Biochemist: What is the target, and where is the site?

Structural biologist: It is a putative transcriptional regulator from Halorubraceae, possibly just one domain. The site is mostly helical, a hydrophobic surface with charged residues alongside. All structures and outcomes here are computed predictions rather than measurements.

Biochemist: The target sequence is: MKFIEELVVEEFFPTVRSLLAESLRDRGLTQREVADGLGISQSAVSKYAHGEVAHNEAIADDDRVVELVERVADGLATGDMSRVQALSRSRC

The starting design, an 87-residue minibinder, is: MTLMEAMEKASRTLVRLVKQGSAEIAAKLKKDLEQLMRIARRTPGTQRPLLELIYVAGDFIYRRVKDPEVKRQLKRMRREIERVLAQ

A model of the two together, with the target as the first chain:
């Protein structure tokens, strides 16, 4: 028993995470960097980025969602990646 | 706790709000959003768009939910997010 409201709510953030993982990979982040930035496993990143998780088209096609996903990805790529890169450079 | 983990926690509370529509769940959502904001301060550049994503999620739910109590609680939470975003 799933109402359309429950489907949208249950699928909203998985769809966002899928779009975000794809966007970060397109920006040049490795699977590990995406996983670290998103707090998920590398196998989950692979599943999201390759469309192995069902997308909700009403969510994925929403202009606000698309714009906001890109803004989050930009912030993670420029902010979190800088911190992650600094920590990685301390491996000496 | 990561930013995405904090966002997922808030999202799960949103799901519960849709299913039950209670002031107690709305209060939990407010606490989850406050935690998200505290965590997001450590990752500049993501705080605002993450809050805007939660706001959009609330809008999606608001437009589709039929229970007036859920609608009222969503409207309250959306206004709180608007106040934070206006800072």
């Amino acid at each position: 028993m799933k109402f359309i409201e429950e489907l949208v709510v249950e699928e909203f953030f998985p769809t966002v995470r899928s779009l975000l993982a794809e966007s970060l990979r397109d920006r040049g982040l490795t699977q590990r960097e995406v996983a670290d930035g998103l707090g998920i496993s590398q196998s989950a990143v692979s599943k999201y980025a390759h469309g192995e998780v069902a997308h909700n088209e009403a969510i994925a096609d929403d202009d606000r969602v698309v714009e906001l996903v890109e803004r989050v990805a930009d912030g993670l790529a420029t902010g979190d990646m800088s911190r992650v890169q600094a920590l990685s450079r301390s491996r000496c | 706790m990561t930013l995405m983990e904090a966002m997922e926690k808030a999202s799960r509370t949103l799901v519960r709000l849709v299913k039950q529509g209670s002031a107690e769940i709305a209060a939990k959502l407010k606490k989850d959003l406050e935690q998200l904001m505290r965590i997001a301060r450590r990752t500049p550049g993501t705080q605002r768009p993450l809050l805007e994503l939660i706001y959009v999620a609330g809008d999606f739910i608001y437009r589709r939910v039929k229970d007036p109590e859920v609608k009222r609680q969503l409207k309250r939470m959306r206004r709180e997010i608007e106040r934070v975003l206006a800072q």

Each round mutates the incumbent, the best design so far. Is the first, P49V with L53W, a gain or a loss?

Structural biologist: Seemingly a large loss in predicted binding. In the binder's third helix, Pro49 originally rests against target Arg71 and Val72, and Leu53 against target Val16 and Leu68. The variant has no reliable placement. Tryptophan may be too bulky, but either mutation could be responsible.

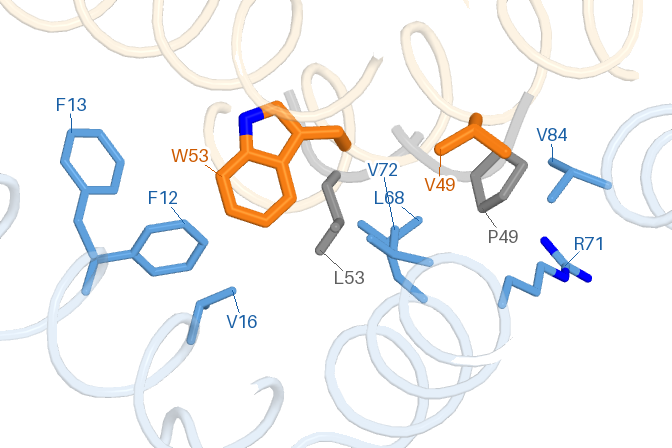
P49V and L53W near target Val16, Leu68, Arg71 and Val72, with old side chains gray, new ones orange and target residues blue. Here and below, any dashes link polar atoms that lie close in one sampled model; the description keeps to bonds found in a majority of the models.

Biochemist: Estimate the effect of E8D with R64S.

Structural biologist: It likely maintains predicted binding. In the binder's first helix, Asp8 forms a salt bridge with target Arg17, which Glu8 only leans against. In the third, binder Ser64 gives up the arginine's contact with target Val8. The effects may be small or may cancel.

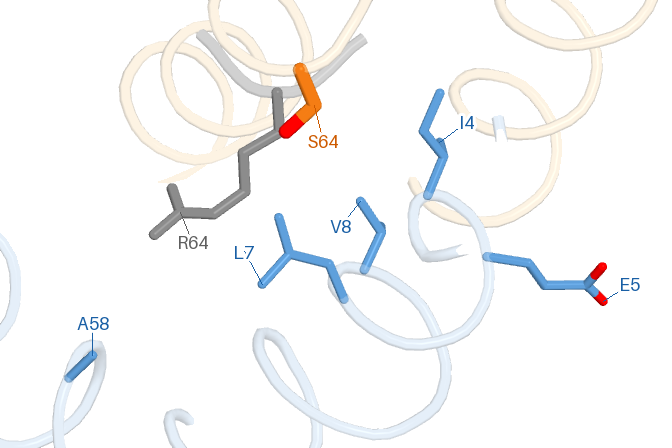
R64S near target Ile4, Glu5 and Val8.

Biochemist: How would you classify K19R?

Structural biologist: Neutral, as modelled. Binder Lys19, in the first helix, touches target Glu6, while arginine finds no lasting partner. That contact appears dispensable.

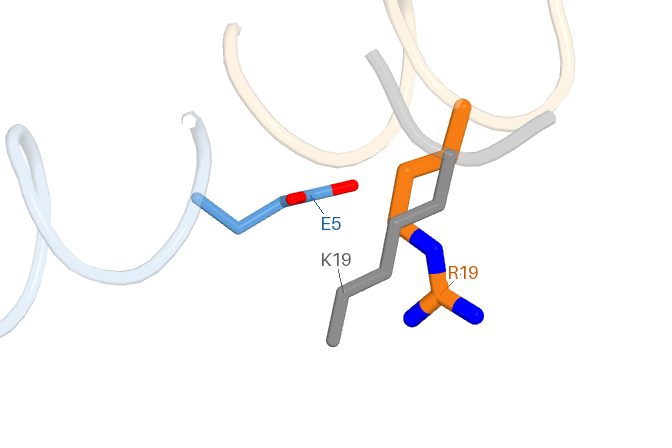
K19R near target Glu5, with the old binder laid onto the new pose.

Biochemist: Does L53I gain or lose affinity?

Structural biologist: It loses predicted affinity, and its docking becomes uncertain. Isoleucine is as hydrophobic as binder Leu53 but branches nearer the backbone, so the fit against target Val16 and Leu68 probably depends on shape.

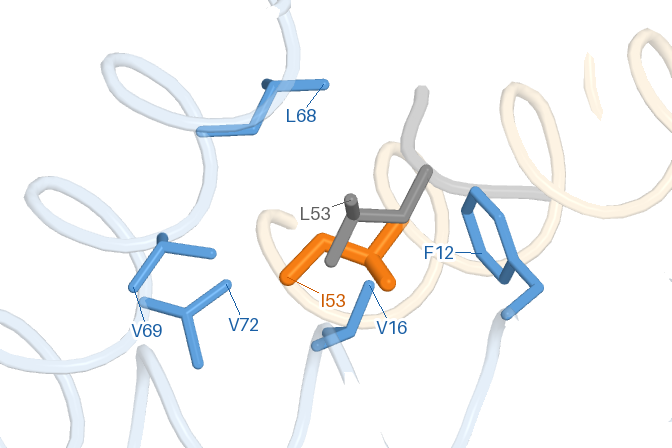
L53I near target Phe12, Val16 and Leu68.

Biochemist: Is E5G a gain or a loss?

Structural biologist: Seemingly a wash in the prediction. Binder Glu5, in the first helix, only grazes target Gly39, so glycine has little contact to give up.

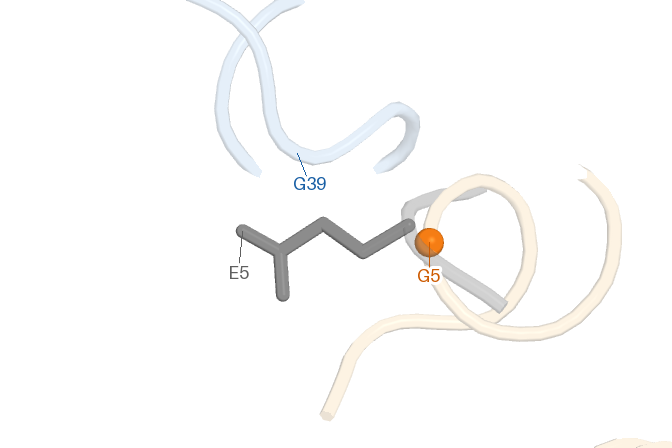
E5G near target Gly39.

Biochemist: And your estimate for E5Q?

Structural biologist: It likely maintains computed binding. Binder Gln5 brushes target Leu38 and Gly39, while binder Thr2 leaves target Gly39 and binder Lys19 leaves target Glu6. The charge at position 5 seems unimportant.

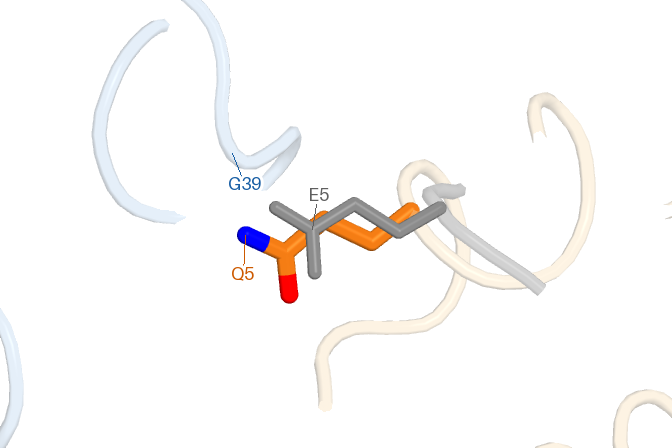
E5Q near target Gly39.

Biochemist: Classify E52F.

Structural biologist: Strongly affinity-reducing, by prediction. Binder Glu52, in the third helix, lies against target Leu68 and forms a salt bridge with target Arg71. Phenylalanine cannot supply that charge, which may explain why no dependable pose emerges.

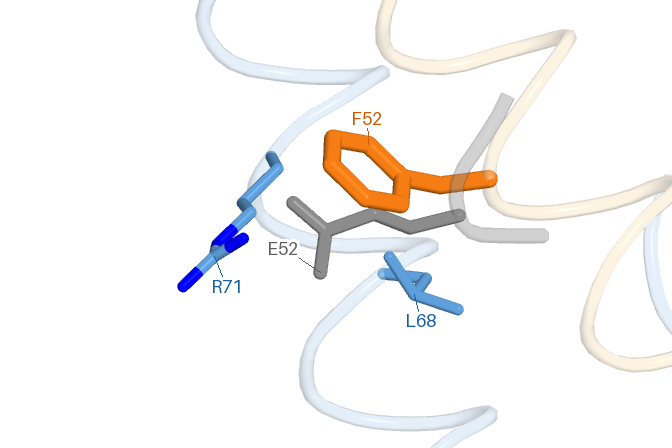
E52F near target Leu68 and Arg71.

Biochemist: Does E52V gain or lose?

Structural biologist: It loses much of its predicted affinity, again without a settled pose. Valine is small, so bulk alone cannot explain both results. Each removes the partner for target Arg71.

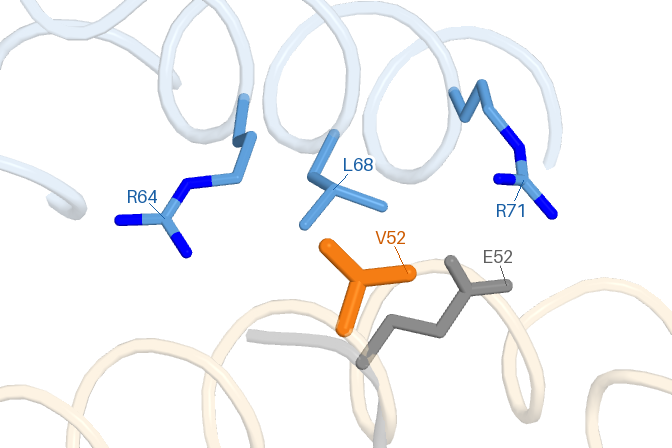
E52V near target Arg64, Leu68 and Arg71, with the variant laid onto the earlier design's pose.

Biochemist: What about P49I?

Structural biologist: Seemingly a large loss in modelled binding, with the placement in doubt. Binder Pro49's compact ring may fit against target Arg71 and Val72 as a branched side chain cannot, consistent with the earlier valine variant.

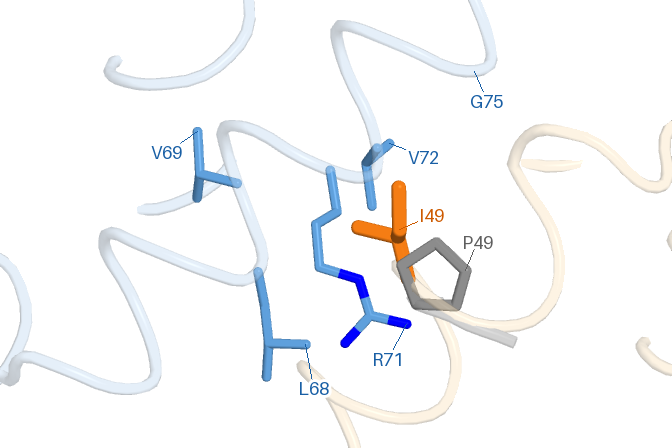
P49I near target Arg71, Val72 and Gly75, with the variant laid onto the earlier design's pose.

Biochemist: Estimate V56L with D59S.

Structural biologist: It likely impairs predicted binding. In the third helix, binder Val56 contacts target Phe12 and Arg64, and binder Asp59 pairs with that arginine's charge. The variant docks unreliably, perhaps through crowding, the missing charge or both.

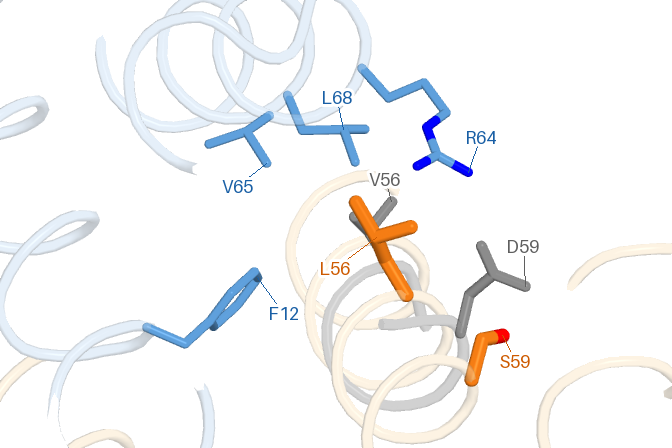
V56L and D59S near target Phe12, Arg64 and Leu68.

Biochemist: Where does I39M with A57L fall?

Structural biologist: It is predicted to be affinity-enhancing and becomes the incumbent. In the third helix, binder Leu57 keeps alanine's contacts with target Phe12 and Phe13 and also reaches Val8. Binder position 39, in the second helix, has no stable contact before or after. Among other adjustments, binder Lys19 trades target Glu6 for a salt bridge with Glu5. Fuller hydrophobic packing is a plausible cause, though neither mutation is isolated.

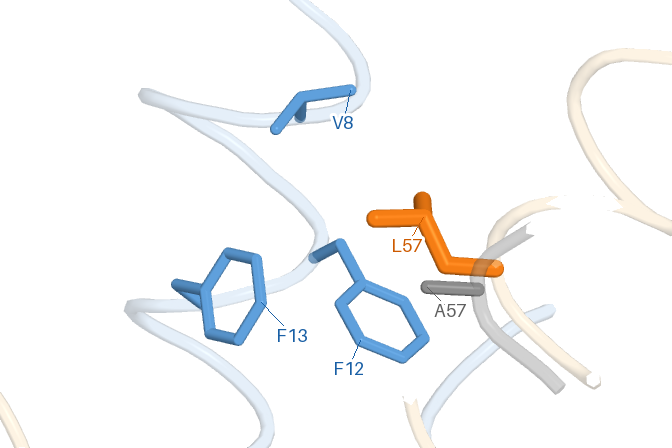
A57L near target Val8, Phe12 and Phe13.

Biochemist: Does L53K with F60Y gain or lose against that incumbent?

Structural biologist: It loses heavily in predicted affinity, leaving no trustworthy pose. Binder Leu53 contacts target Leu68, and binder Phe60, further along the third helix, contacts target Phe12, Ile59 and Asp62. Burying lysine's charge is probably costly, although tyrosine's hydroxyl could contribute.

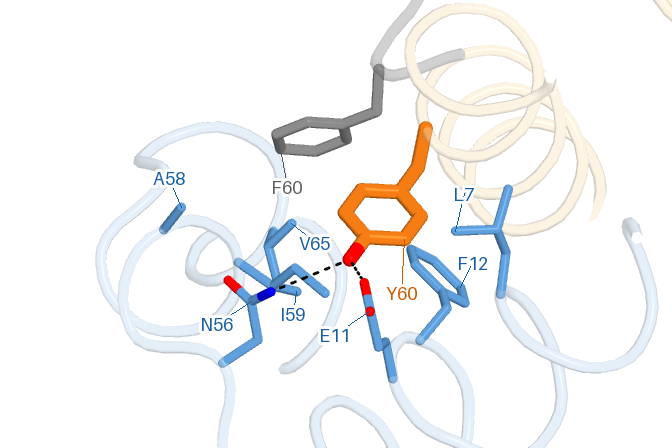
F60Y near target Phe12, Ala58 and Ile59.

Biochemist: Is R42K with I61L a gain or a loss?

Structural biologist: Seemingly a loss, as computed. Binder position 42, in the second helix, has no persistent contact either way. In the third, binder Leu61 keeps isoleucine's contact with target Ile4 and adds Val8. These contacts do not explain the decline.

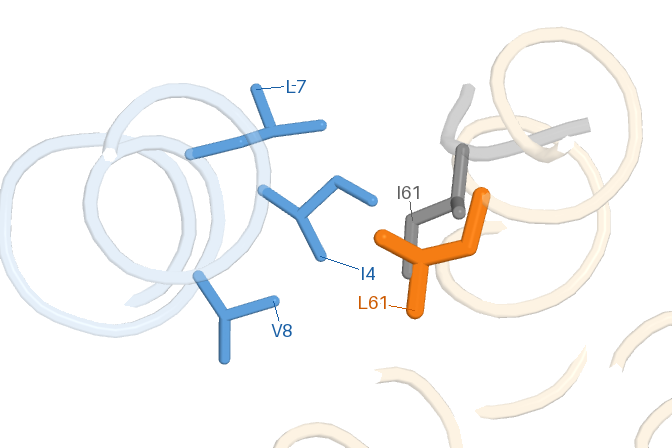
I61L near target Ile4, Leu7 and Val8.

Biochemist: What do you estimate for L3I with E52T?

Structural biologist: It likely impairs modelled binding severely, and the docking is unresolved. Binder Leu3, in the first helix, only skims target Leu76. Losing binder Glu52's salt bridge with target Arg71 is the likelier cause, given the single mutations there.

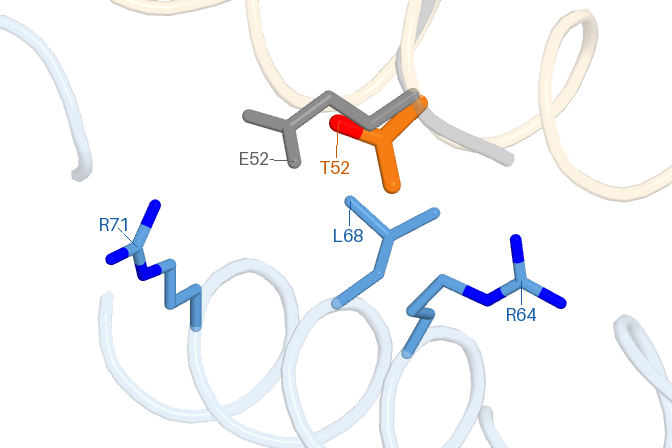
E52T near target Arg64, Leu68 and Arg71.

Biochemist: Classify R42A with F60M.

Structural biologist: Affinity-reducing, in the prediction. Binder Ala42, like the arginine, has no regular partner. Binder Met60 retains target Phe12 and Ile59 but loses Asp62. A like-charge approach between binder Arg48 and target Arg71 also disappears, which should help. Methionine may fit less well than the ring, but the pair leaves that open.

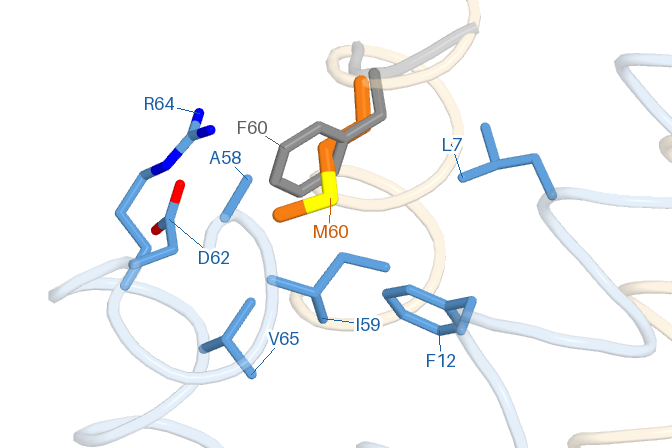
F60M near target Phe12, Ile59 and Asp62.

Biochemist: Does F60G gain or lose affinity?

Structural biologist: It gains greatly in predicted affinity and becomes the incumbent. Binder Gly60 surrenders the ring's contacts with target Phe12, Ile59 and Asp62, and the pose shifts. Binder Thr2, Met7 and Glu8 leave target Gly39, Phe13 and Arg17, respectively. Binder Val18 now meets target Val9, and binder Ile25, in the second helix, meets target Val9 and Glu10. Removing the ring apparently permits a better overall fit.

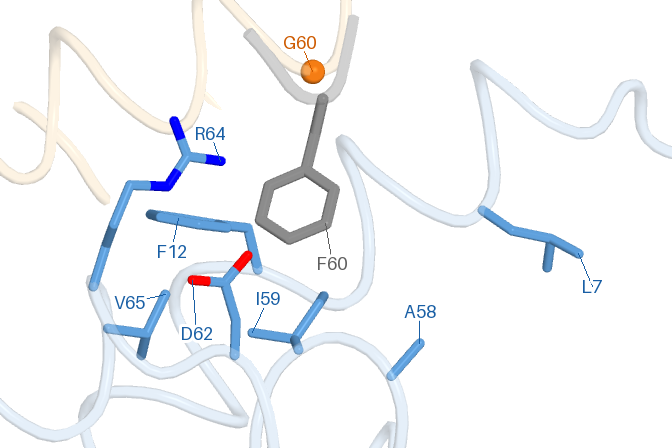
F60G near target Phe12, Ile59 and Asp62.

Biochemist: Is E52P with L57A a gain or a loss?

Structural biologist: Seemingly a loss in predicted binding. Binder Pro52 keeps target Leu68 but not the Arg71 salt bridge, and proline can strain a helix. Binder Ala57 still touches target Phe12 and Phe13, with less hydrophobic surface to offer. Either mutation could outweigh a new contact between binder Asp32 and target Pro14.

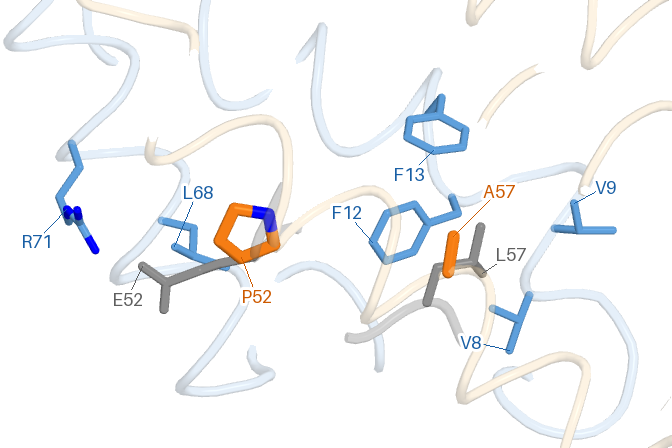
L57A and E52P near target Phe12, Phe13, Leu68 and Arg71.

Biochemist: Estimate G60M.

Structural biologist: It likely impairs computed binding greatly. Binder Met60 picks up target Phe12, Ile59 and Asp62, and the pose shifts again. Binder Met7 and Glu8 recover their old partners, while binder Val18 and Ile25 lose their new ones. This supports the inference that bulk at position 60 holds the binder in a poorer arrangement.

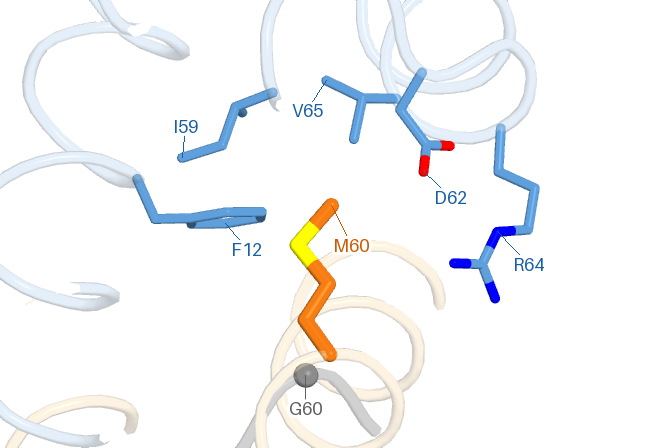
G60M near target Phe12, Ile59 and Asp62.

Biochemist: How would you classify I25V?

Structural biologist: Neutral, by prediction, so the incumbent stays. Binder Val25 touches target Glu6, Val9 and Glu10 just as isoleucine does, suggesting that the extra carbon adds little.

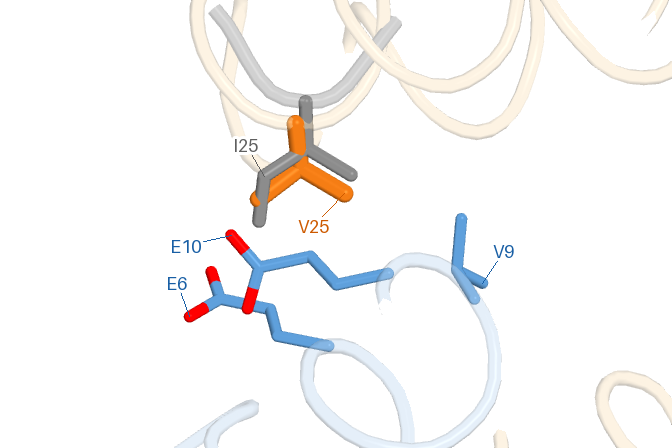
I25V near target Glu6, Val9 and Glu10.

Biochemist: Which design is best overall?

Structural biologist: The one carrying I39M, A57L and F60G. It is predicted to bind far better than the start, with a confidently modelled interface.

Its sequence is: MTLMEAMEKASRTLVRLVKQGSAEIAAKLKKDLEQLMRMARRTPGTQRPLLELIYVLGDGIYRRVKDPEVKRQLKRMRREIERVLAQ

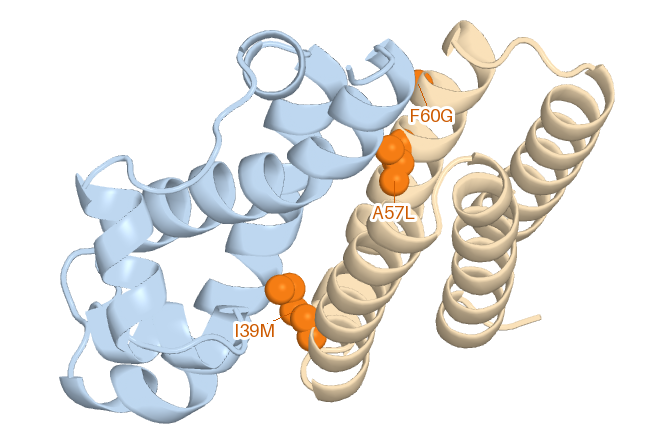
The whole final complex, with the target pale blue, the binder pale orange and side chains that differ from the start as orange spheres.

Biochemist: So what does this target want from a binder?

Structural biologist: The predictions favor hydrophobic coverage from the second and third helices, bordered by complementary charges. On the third, binder Leu53, Val56 and Leu57 gather around target Phe12, and binder Pro49 sits against target Arg71 and Val72. Acidic binder Glu52 and Asp59 pair with target Arg71 and Arg64, the evidence being stronger for Glu52.

On the second helix, binder Leu29, Leu33 and Leu36 cover target Phe13, and binder Met39 now reaches target Leu38 and Leu76. Binder Lys28 and Asp32 form salt bridges with target Glu10 and Arg17. These roles come from the final pose, without individual tests. Binder position 25 accepts isoleucine or valine.

Above all, the predictions favor leaving room at binder position 60, where glycine is the only small residue tried. They argue against bulk there, against branched replacements for Pro49, against exchanging Leu53 even for isoleucine, and against removing the acid at position 52.